# Editing an antibody Fv against ribosome-binding factor A

The target was bacterial ribosome-binding factor A: MPGYRLDRLTEDIKRELSDIVRGLKDPRISGLVSIVRVDVSNDLSYAKVYVSAVGGDTAQAVEGLKSAAGFARKTLSARLHVRKTPELRFVADDSMEHSAHIAHLLQDIKKDEEHGQI

The starting Fv, numbered sequentially along its heavy (H:) and light (L:) chains, was: VH: EVQLVQSGAEVKKPGASVKVSCKASGYTFTDYMIHWVRQAPGQGLEWIGGIDPFYDYTYYRRKFQGRVTMTADTSTSTVYMELSSLRSEDTAVYYCARGPTGWLTGYDGLEYWGQGTLVTVSS VL: DVQVTQSPSSLSASVGDRVTITCRSSQSLLDLLGYTDLSWYLHKPGKAPQLLIYDASTRASGVPDRFSGSGSGTDFTLTISSLQPEDFATYYCLQSYDFPYTFGQGTKVEIK

A model of the two together, with the target as the first chain:
Amino acid sequence: MPGYRLDRLTEDIKRELSDIVRGLKDPRISGLVSIVRVDVSNDLSYAKVYVSAVGGDTAQAVEGLKSAAGFARKTLSARLHVRKTPELRFVADDSMEHSAHIAHLLQDIKKDEEHGQI
Amino acid sequence: EVQLVQSGAEVKKPGASVKVSCKASGYTFTDYMIHWVRQAPGQGLEWIGGIDPFYDYTYYRRKFQGRVTMTADTSTSTVYMELSSLRSEDTAVYYCARGPTGWLTGYDGLEYWGQGTLVTVSS
Amino acid sequence: DVQVTQSPSSLSASVGDRVTITCRSSQSLLDLLGYTDLSWYLHKPGKAPQLLIYDASTRASGVPDRFSGSGSGTDFTLTISSLQPEDFATYYCLQSYDFPYTFGQGTKVEIK
């Protein structure tokens, strides 16, 4: 399966959902809500959407997003013009610790690829 | 109006490099891929590769890997294709073409093309 | 890599003739998003290729309705229902299912 198409779809979902989320009026969705990462399943059945609410309660924002998931999926489907729109599964982005761990792992992979740098 | 305007014809010697530009206008540059396609004399159309200028993804046909580099300059809405270690069989008309990224509009194939750039490689 | 094989390589026809060109893919071109990644182009010497048909059967904007595309999966057909003088050209199919994109070998339609 072409990696480009999945990679591009994943990034476009992230962008479109960011815009959709900014338009939501649910009071549980407070602060600056960011979509940190989107993981789309290979068969397009679901997408895990990791969110963070700066200046607000992330867990409460996730509950508001879950209640709006049907609307968000419908709006996403209309914008992407695709026959198969993944089910949206909103989860809280866990912490700086998770992000730091992933960044560390990516740095180790890049060291293996570099031409003798460090 | 969507336009792709390519740089002018080039004459090169074997072993040299050529860099062809493709300046896009009339649309949001980063919403579409730019593909490169060539036609050598008496031959059909051959896809060389493509670039997604938003995410800076590049894809090359295997026979050109190691000899081709595609880059995008979003400030000028211009894509460049550089082909190195030129051989006489690289003599062709080189086209850039806009292709869809697949989500925000329907698939419209390679709808818009540059005018073509003749590259002649001769000893 | 996905291969496409086009036939015939050339044909001679008169104005008003019905022309049929086929394109056969080494695998299905139906993608996960529900599109069929097969398109048809017209190419004349000294001009850039012109898109005729995309998504196997959808006419591009401004393309006359005498051009039609059909087929699914692996077998595709371009039909020109009544050939006009401006239709003498070389025709190509293109698969865009996966990189590398591959063109058919071309079909030269000549006046007879």
């Amino acid at each position: 399966m072409p990696g480009y198409r999945l990679d591009r779809l994943t990034e476009d979902i992230k962008r479109e959902l960011s815009d959709i989320v900014r338009g939501l009026k649910d009071p549980r969705i407070s602060g600056l809500v960011s979509i940190v990462r989107v993981d789309v399943s290979n068969d397009l059945s679901y997408a895990k959407v990791y969110v963070s609410a700066v200046g607000g309660d992330t867990a409460q924002a996730v509950e508001g997003l879950k209640s709006a998931a049907g609307f968000a999926r419908k709006t996403l489907s209309a914008r992407l013009h695709v026959r198969k729109t993944p089910e949206l599964r909103f989860v809280a982005d866990d912490s700086m610790e998770h992000s730091a761990h992933i960044a560390h792992l990516l740095q180790d992979i890049k060291k293996d690829e570099e031409h003798g740098q460090i | 109006e969507v336009q792709l305007v390519q740089s002018g014809a080039e004459v090169k010697k074997p072993g040299a490099s050529v860099k062809v530009s493709c300046k896009a206008s009339g649309y949001t540059f980063t919403d579409y891929m730019i593909h490169w396609v060539r036609q050598a004399p008496g031959q059909g159309l051959e896809w060389i590769g493509g670039i997604d200028p938003f995410y800076d993804y590049t894809y090359y046909r295997r026979k050109f890997q190691g000899r081709v580099t595609m880059t995008a300059d979003t400030s000028t809405s211009t894509v460049y294709m550089e082909l190195s270690s030129l051989r006489s069989e690289d003599t062709a008309v080189y086209y850039c073409a806009r292709g869809p990224t697949g989500w925000l509009t329907g698939y419209d194939g390679l709808e818009y093309w540059g005018q073509g750039t003749l590259v002649t490689v001769s000893s | 890599d996905v291969q496409v094989t086009q036939s015939p390589s050339s044909l001679s026809a008169s104005v008003g003739d019905r022309v049929t060109i086929t394109c056969r893919s080494s695998q299905s071109l139906l993608d996960l998003l529900g599109y069929t990644d097969l398109s048809w182009y017209l190419h004349k010497p000294g001009k850039a290729p012109q898109l005729l048909i995309y998504d196997a059967s959808t006419r591009a904007s401004g393309v006359p309705d005498r051009f039609s595309g059909s087929g699914s999966g692996t077998d595709f057909t371009l039909t020109i229902s009544s050939l006009q003088p401006e239709d003498f050209a070389t025709y190509y199919c293109l698969q865009s299912y996966d990189f590398p994109y591959t063109f058919g070998q071309g079909t030269k339609v000549e006046i007879k």

All structures and outcomes described here were computed, not measured in an experiment.

## CDR-L1 and the target's H81–K84 loop

The first mutant, L:Y35H, replaced a tyrosine that only grazed the target's H81 and V82. It was predicted to bind worse than the starting Fv, which remained the working design. The histidine could not be placed reliably, so the reason was unclear.

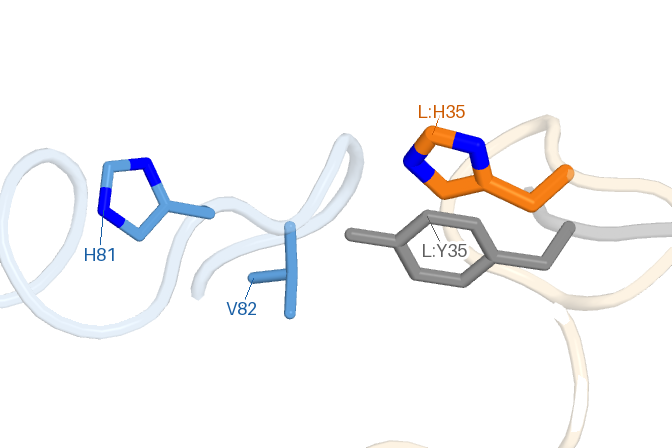
L:Y35H overlaid on the earlier pose near H81 and V82, with the old side chain gray, the new one orange and target residues blue. Dashes in these pictures mark polar contacts in a single prediction; the text counts only contacts that most of the models share.

L:L33Y enlarged a leucine in light contact with target L44 and R83. Predicted affinity hardly moved, and the leucine stayed. No dependable model emerged, but the position apparently tolerated a ring.

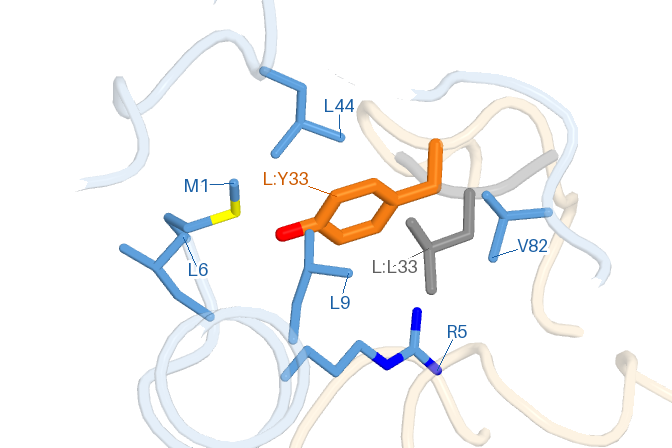
L:L33Y with target M1, R5, L6, L9, L44 and V82.

## Around the target's Y4–R15 helix and its neighbours

H:L104Q/L:Y35N put amides in place of a CDR-H3 leucine resting on target L80 and the tyrosine near H81 and V82. The calculation disfavored the pair. Its geometry was uncertain, and although lost hydrophobic surface was a plausible cause, neither edit could be blamed alone.

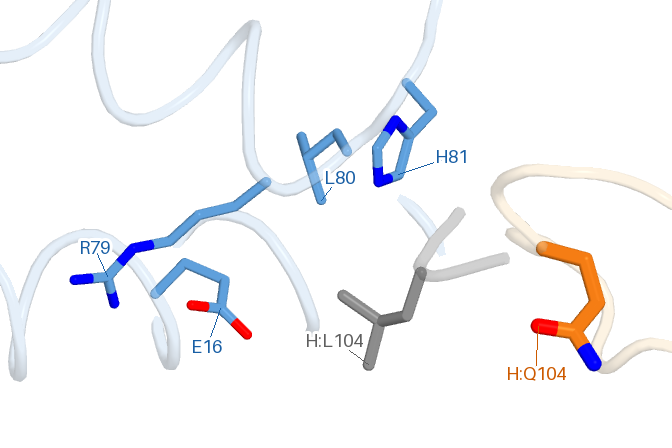
H:L104Q overlaid on the earlier pose near target E16, R79, L80 and H81.

H:F54W/L:D37Q enlarged a phenylalanine lying against target R15 and neutralized an aspartate salt-bridged to R5. Predicted affinity fell. With no reliable pose to inspect, either the missing charge beside R5 or the bulk of the indole might have been responsible.

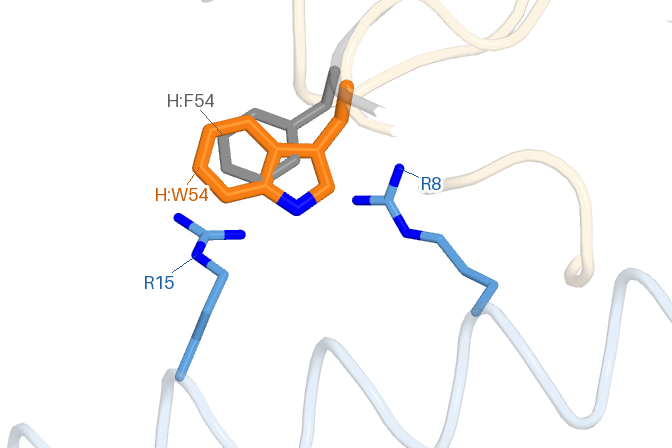
H:F54W overlaid on the earlier pose beside target R8 and R15.

In H:D52W/H:W103D, the outgoing aspartate had touched and hydrogen-bonded to target Y4 while pairing with R8, and the outgoing tryptophan had nestled among R5, R8, L9 and L80. The exchange was predicted to diminish binding. The new contacts were unresolved, but each edit removed chemistry that seemed suited to its site: a carboxylate beside arginine, and a broad ring against leucines and arginine stems.

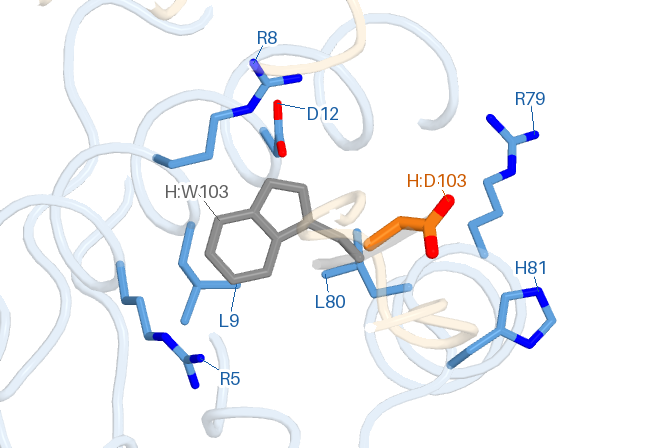
H:W103D overlaid on the earlier pose among target R5, R8, L9, D12 and L80.

H:Y59L/L:L33D changed a tyrosine leaning on target Y4 and the leucine near L44 and R83. This mutant was predicted to bind worse and gave no trustworthy structure. Losing an aromatic partner for Y4 or bringing a charge near L44 could each have been costly.

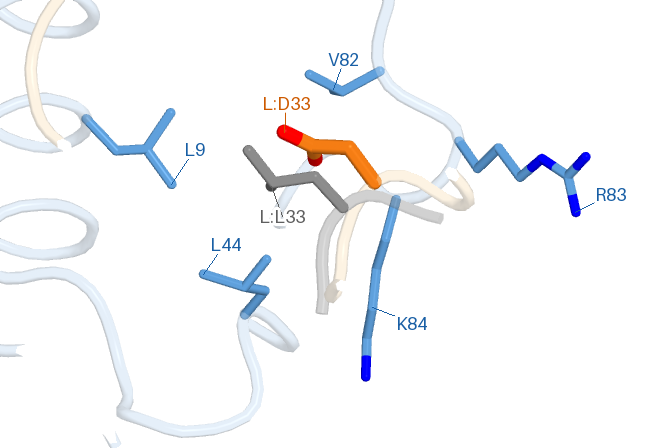
L:L33D overlaid on the earlier pose near target L44, V82, R83 and K84.

H:F54R/H:Y107D replaced the phenylalanine on target R15 and a CDR-H3 tyrosine with no persistent target contact. Predicted affinity rose, and both edits entered the working design. H:R54 formed a salt bridge with target D12 and lay against R8, while H:D107 found no steady partner. Elsewhere, H:T30 and L:L33 gained backbone hydrogen bonds with R8 and R83 respectively, H:D52 settled against R8, and L:D98 left P2. The D12 bridge may have outweighed repulsion from nearby R8 and R15, though neither edit was tested alone.

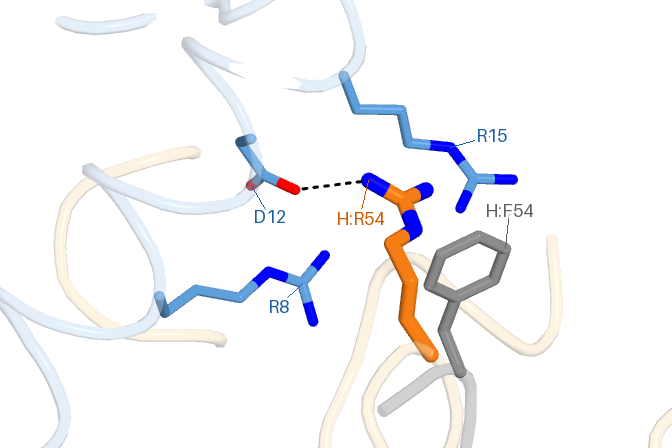
H:F54R with target R8, D12 and R15.

## CDR-L1 and the target's N42–L44 loop

L:L32A/L:L33I altered adjacent leucines. By then the first only brushed target N42, while the second touched L44 and shared a backbone hydrogen bond with R83. The pair was predicted to boost binding and was carried forward. L:A32 skimmed M1, N42 and D43, L:I33 fitted against L44, R83 and K84, and H:L104 gained a backbone hydrogen bond with R83. A smaller residue beside a β-branched one may have seated the loop more snugly, but their contributions could not be separated.

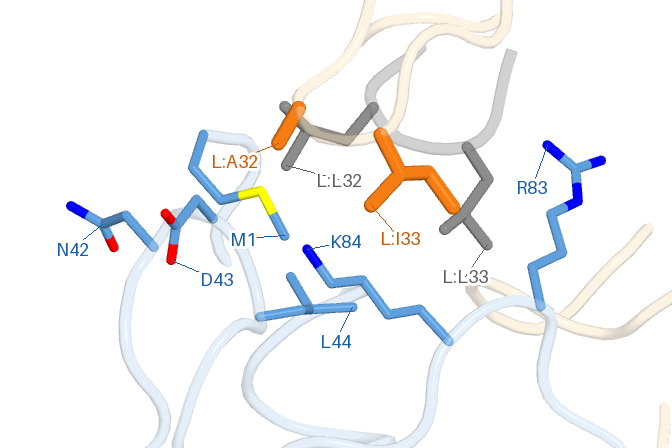
L:L32A/L:L33I with target M1, N42, D43, L44, R83 and K84.

## The CDR3 loops between target Y4 and R83

L:Y101F removed the hydroxyl from a CDR-L3 tyrosine that had no lasting contact with the target. The edit was disfavored by the calculation. The phenylalanine reached target Y4, but H:M33 and H:D52 lost their hold on that ring, including the hydrogen bond from H:D52. New contacts from H:D31 to R8 and from H:Y57 to D7 and E11 apparently did not compensate, suggesting that the original seating of Y4 mattered.

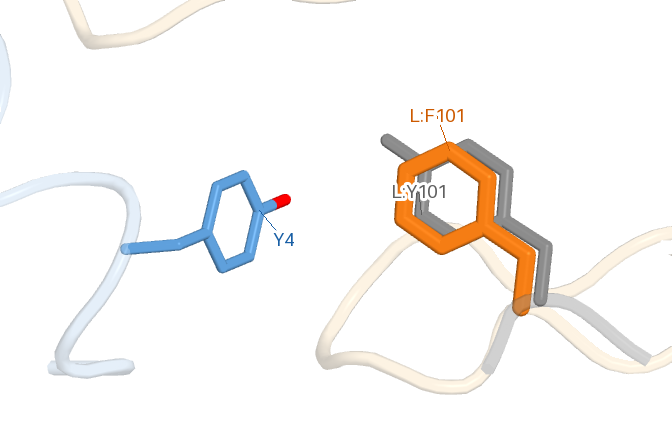
L:Y101F with target Y4.

H:D107Q changed an aspartate that had by now acquired a backbone hydrogen bond with target R83. Predicted binding was essentially unchanged, so the working design kept the aspartate. Glutamine made only glancing contact with R83, implying that neither the bond nor the charge contributed much at this stage.

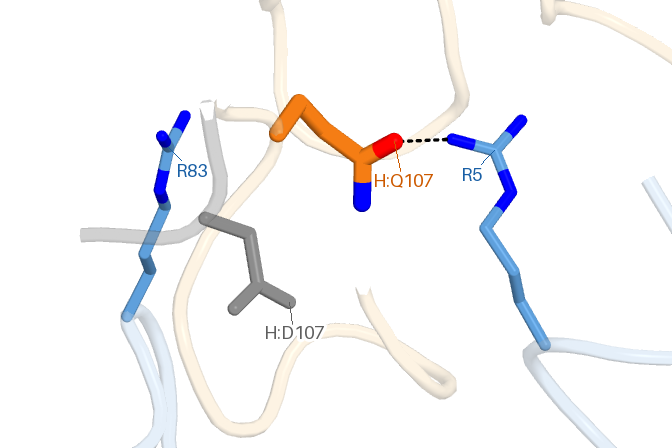
H:D107Q near target R5 and R83, with the old binder overlaid on the new pose.

H:L104Y replaced the CDR-H3 leucine whose contact was now a backbone hydrogen bond with target R83. The mutant was predicted to bind better and became the working design. Tyrosine preserved that bond, rested on V82 and hydrogen-bonded to D12, while L:Y97 gained a backbone hydrogen bond with R5. A rigid ring with a polar tip probably let one residue span the target's loop and helix. The glutamine tried earlier, alongside another edit, offered no such ring.

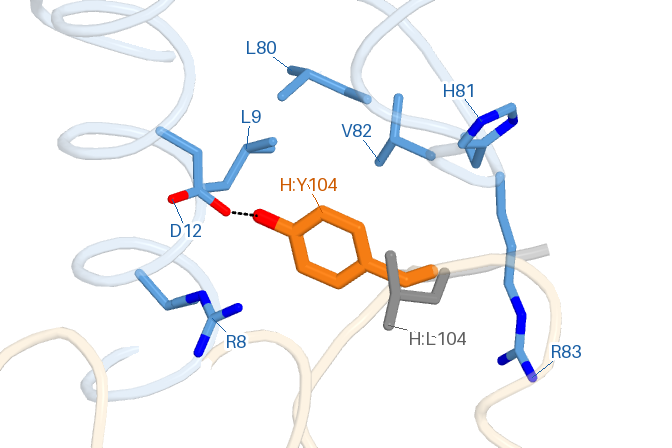
H:L104Y among target L9, D12, L80, V82 and R83.

L:F99M put a flexible thioether in place of a CDR-L3 ring lying against target Y4. Predicted affinity dropped, and phenylalanine was retained. Methionine still touched Y4, so the contacts alone did not explain the loss, though a flat ring may have matched the tyrosine better.

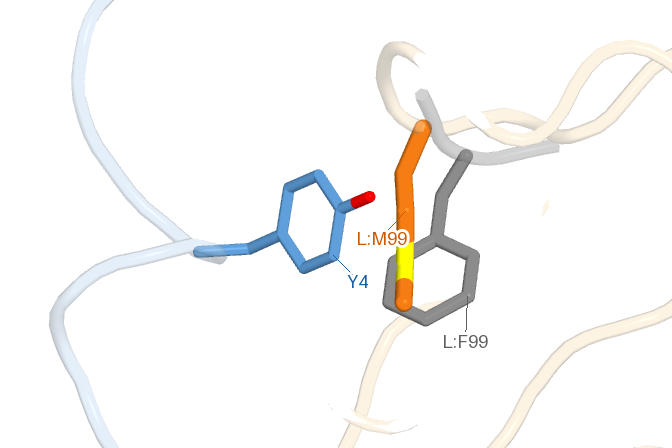
L:F99M with target Y4.

L:S96W introduced an indole where a CDR-L3 serine now scarcely reached target R5. The calculation favored it, and it joined the working design. The tryptophan lay against R5, and H:W103 regained contact with L9. The ring likely filled spare room beside the arginine, possibly adding a cation–π interaction.

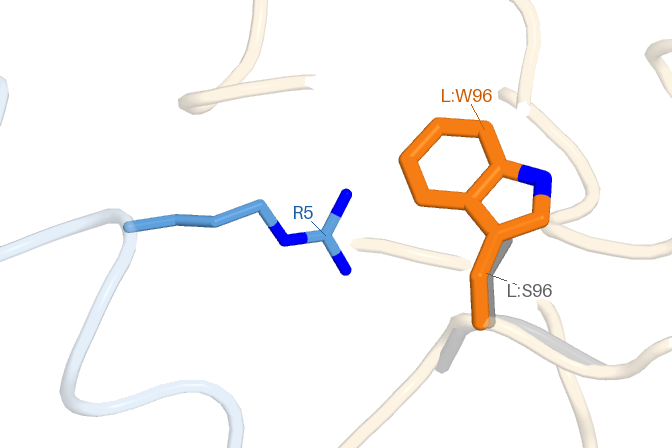
L:S96W with target R5.

H:T101P replaced a CDR-H3 threonine touching target Y4 and R8. It was predicted to diminish binding and was not kept. Proline held on to R8 but not Y4, H:Y104 lost a contact with L80, and H:D107 lost its bond with R83. Although H:Y57 reached D7 and L:W96 gained a backbone hydrogen bond with R5, the losses along CDR-H3 suggested that proline had distorted the loop.

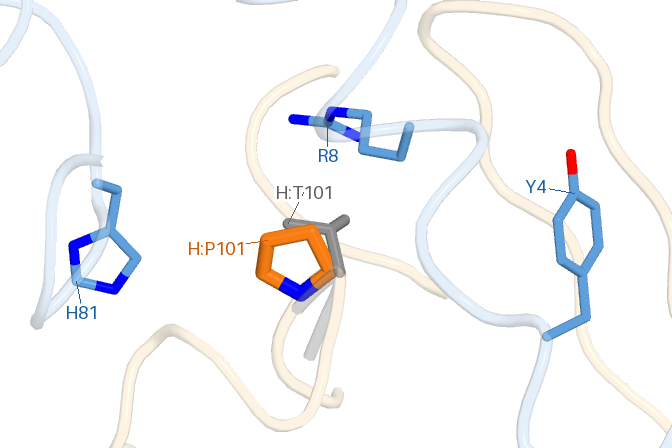
H:T101P with target Y4, R8 and H81.

## The assembled interface

The best design carried H:F54R/H:L104Y/H:Y107D/L:L32A/L:L33I/L:S96W and was predicted to bind far better than the start, with a confidently modelled interface.

Its sequence was: VH: EVQLVQSGAEVKKPGASVKVSCKASGYTFTDYMIHWVRQAPGQGLEWIGGIDPRYDYTYYRRKFQGRVTMTADTSTSTVYMELSSLRSEDTAVYYCARGPTGWYTGDDGLEYWGQGTLVTVSS VL: DVQVTQSPSSLSASVGDRVTITCRSSQSLLDAIGYTDLSWYLHKPGKAPQLLIYDASTRASGVPDRFSGSGSGTDFTLTISSLQPEDFATYYCLQWYDFPYTFGQGTKVEIK

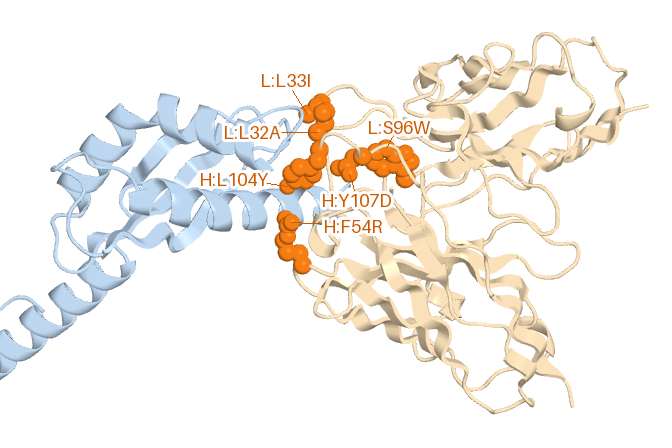
The final complex, with the target pale blue, the binder pale orange and side chains differing from the start as orange spheres.

The predictions favored a binder that gripped the target's Y4–R15 helix and H81–K84 loop together. Target Y4 called for a largely aromatic enclosure from H:M33, H:Y57, H:Y59 and L:F99, with H:D52 hydrogen-bonding to it and pairing with R8. R5 suited the carboxylates of L:D31 and L:D37 plus the ring of L:W96, while D12 took a positive charge from H:R54 and hydrogen bonds from H:Y55 and H:Y104. Large aromatics at H:103 and H:104 linked helix to loop, hydrophobic L:I33 covered L44, and L:Y35 and acidic H:D108 met R83.

The calculations argued against proline at H:101, trading away the ring at L:99 or the tyrosine at L:35, and removing the hydroxyl at L:101. Less directly, since the evidence came from paired edits, they also discouraged giving up H:W103 or the acids facing R5 and R8.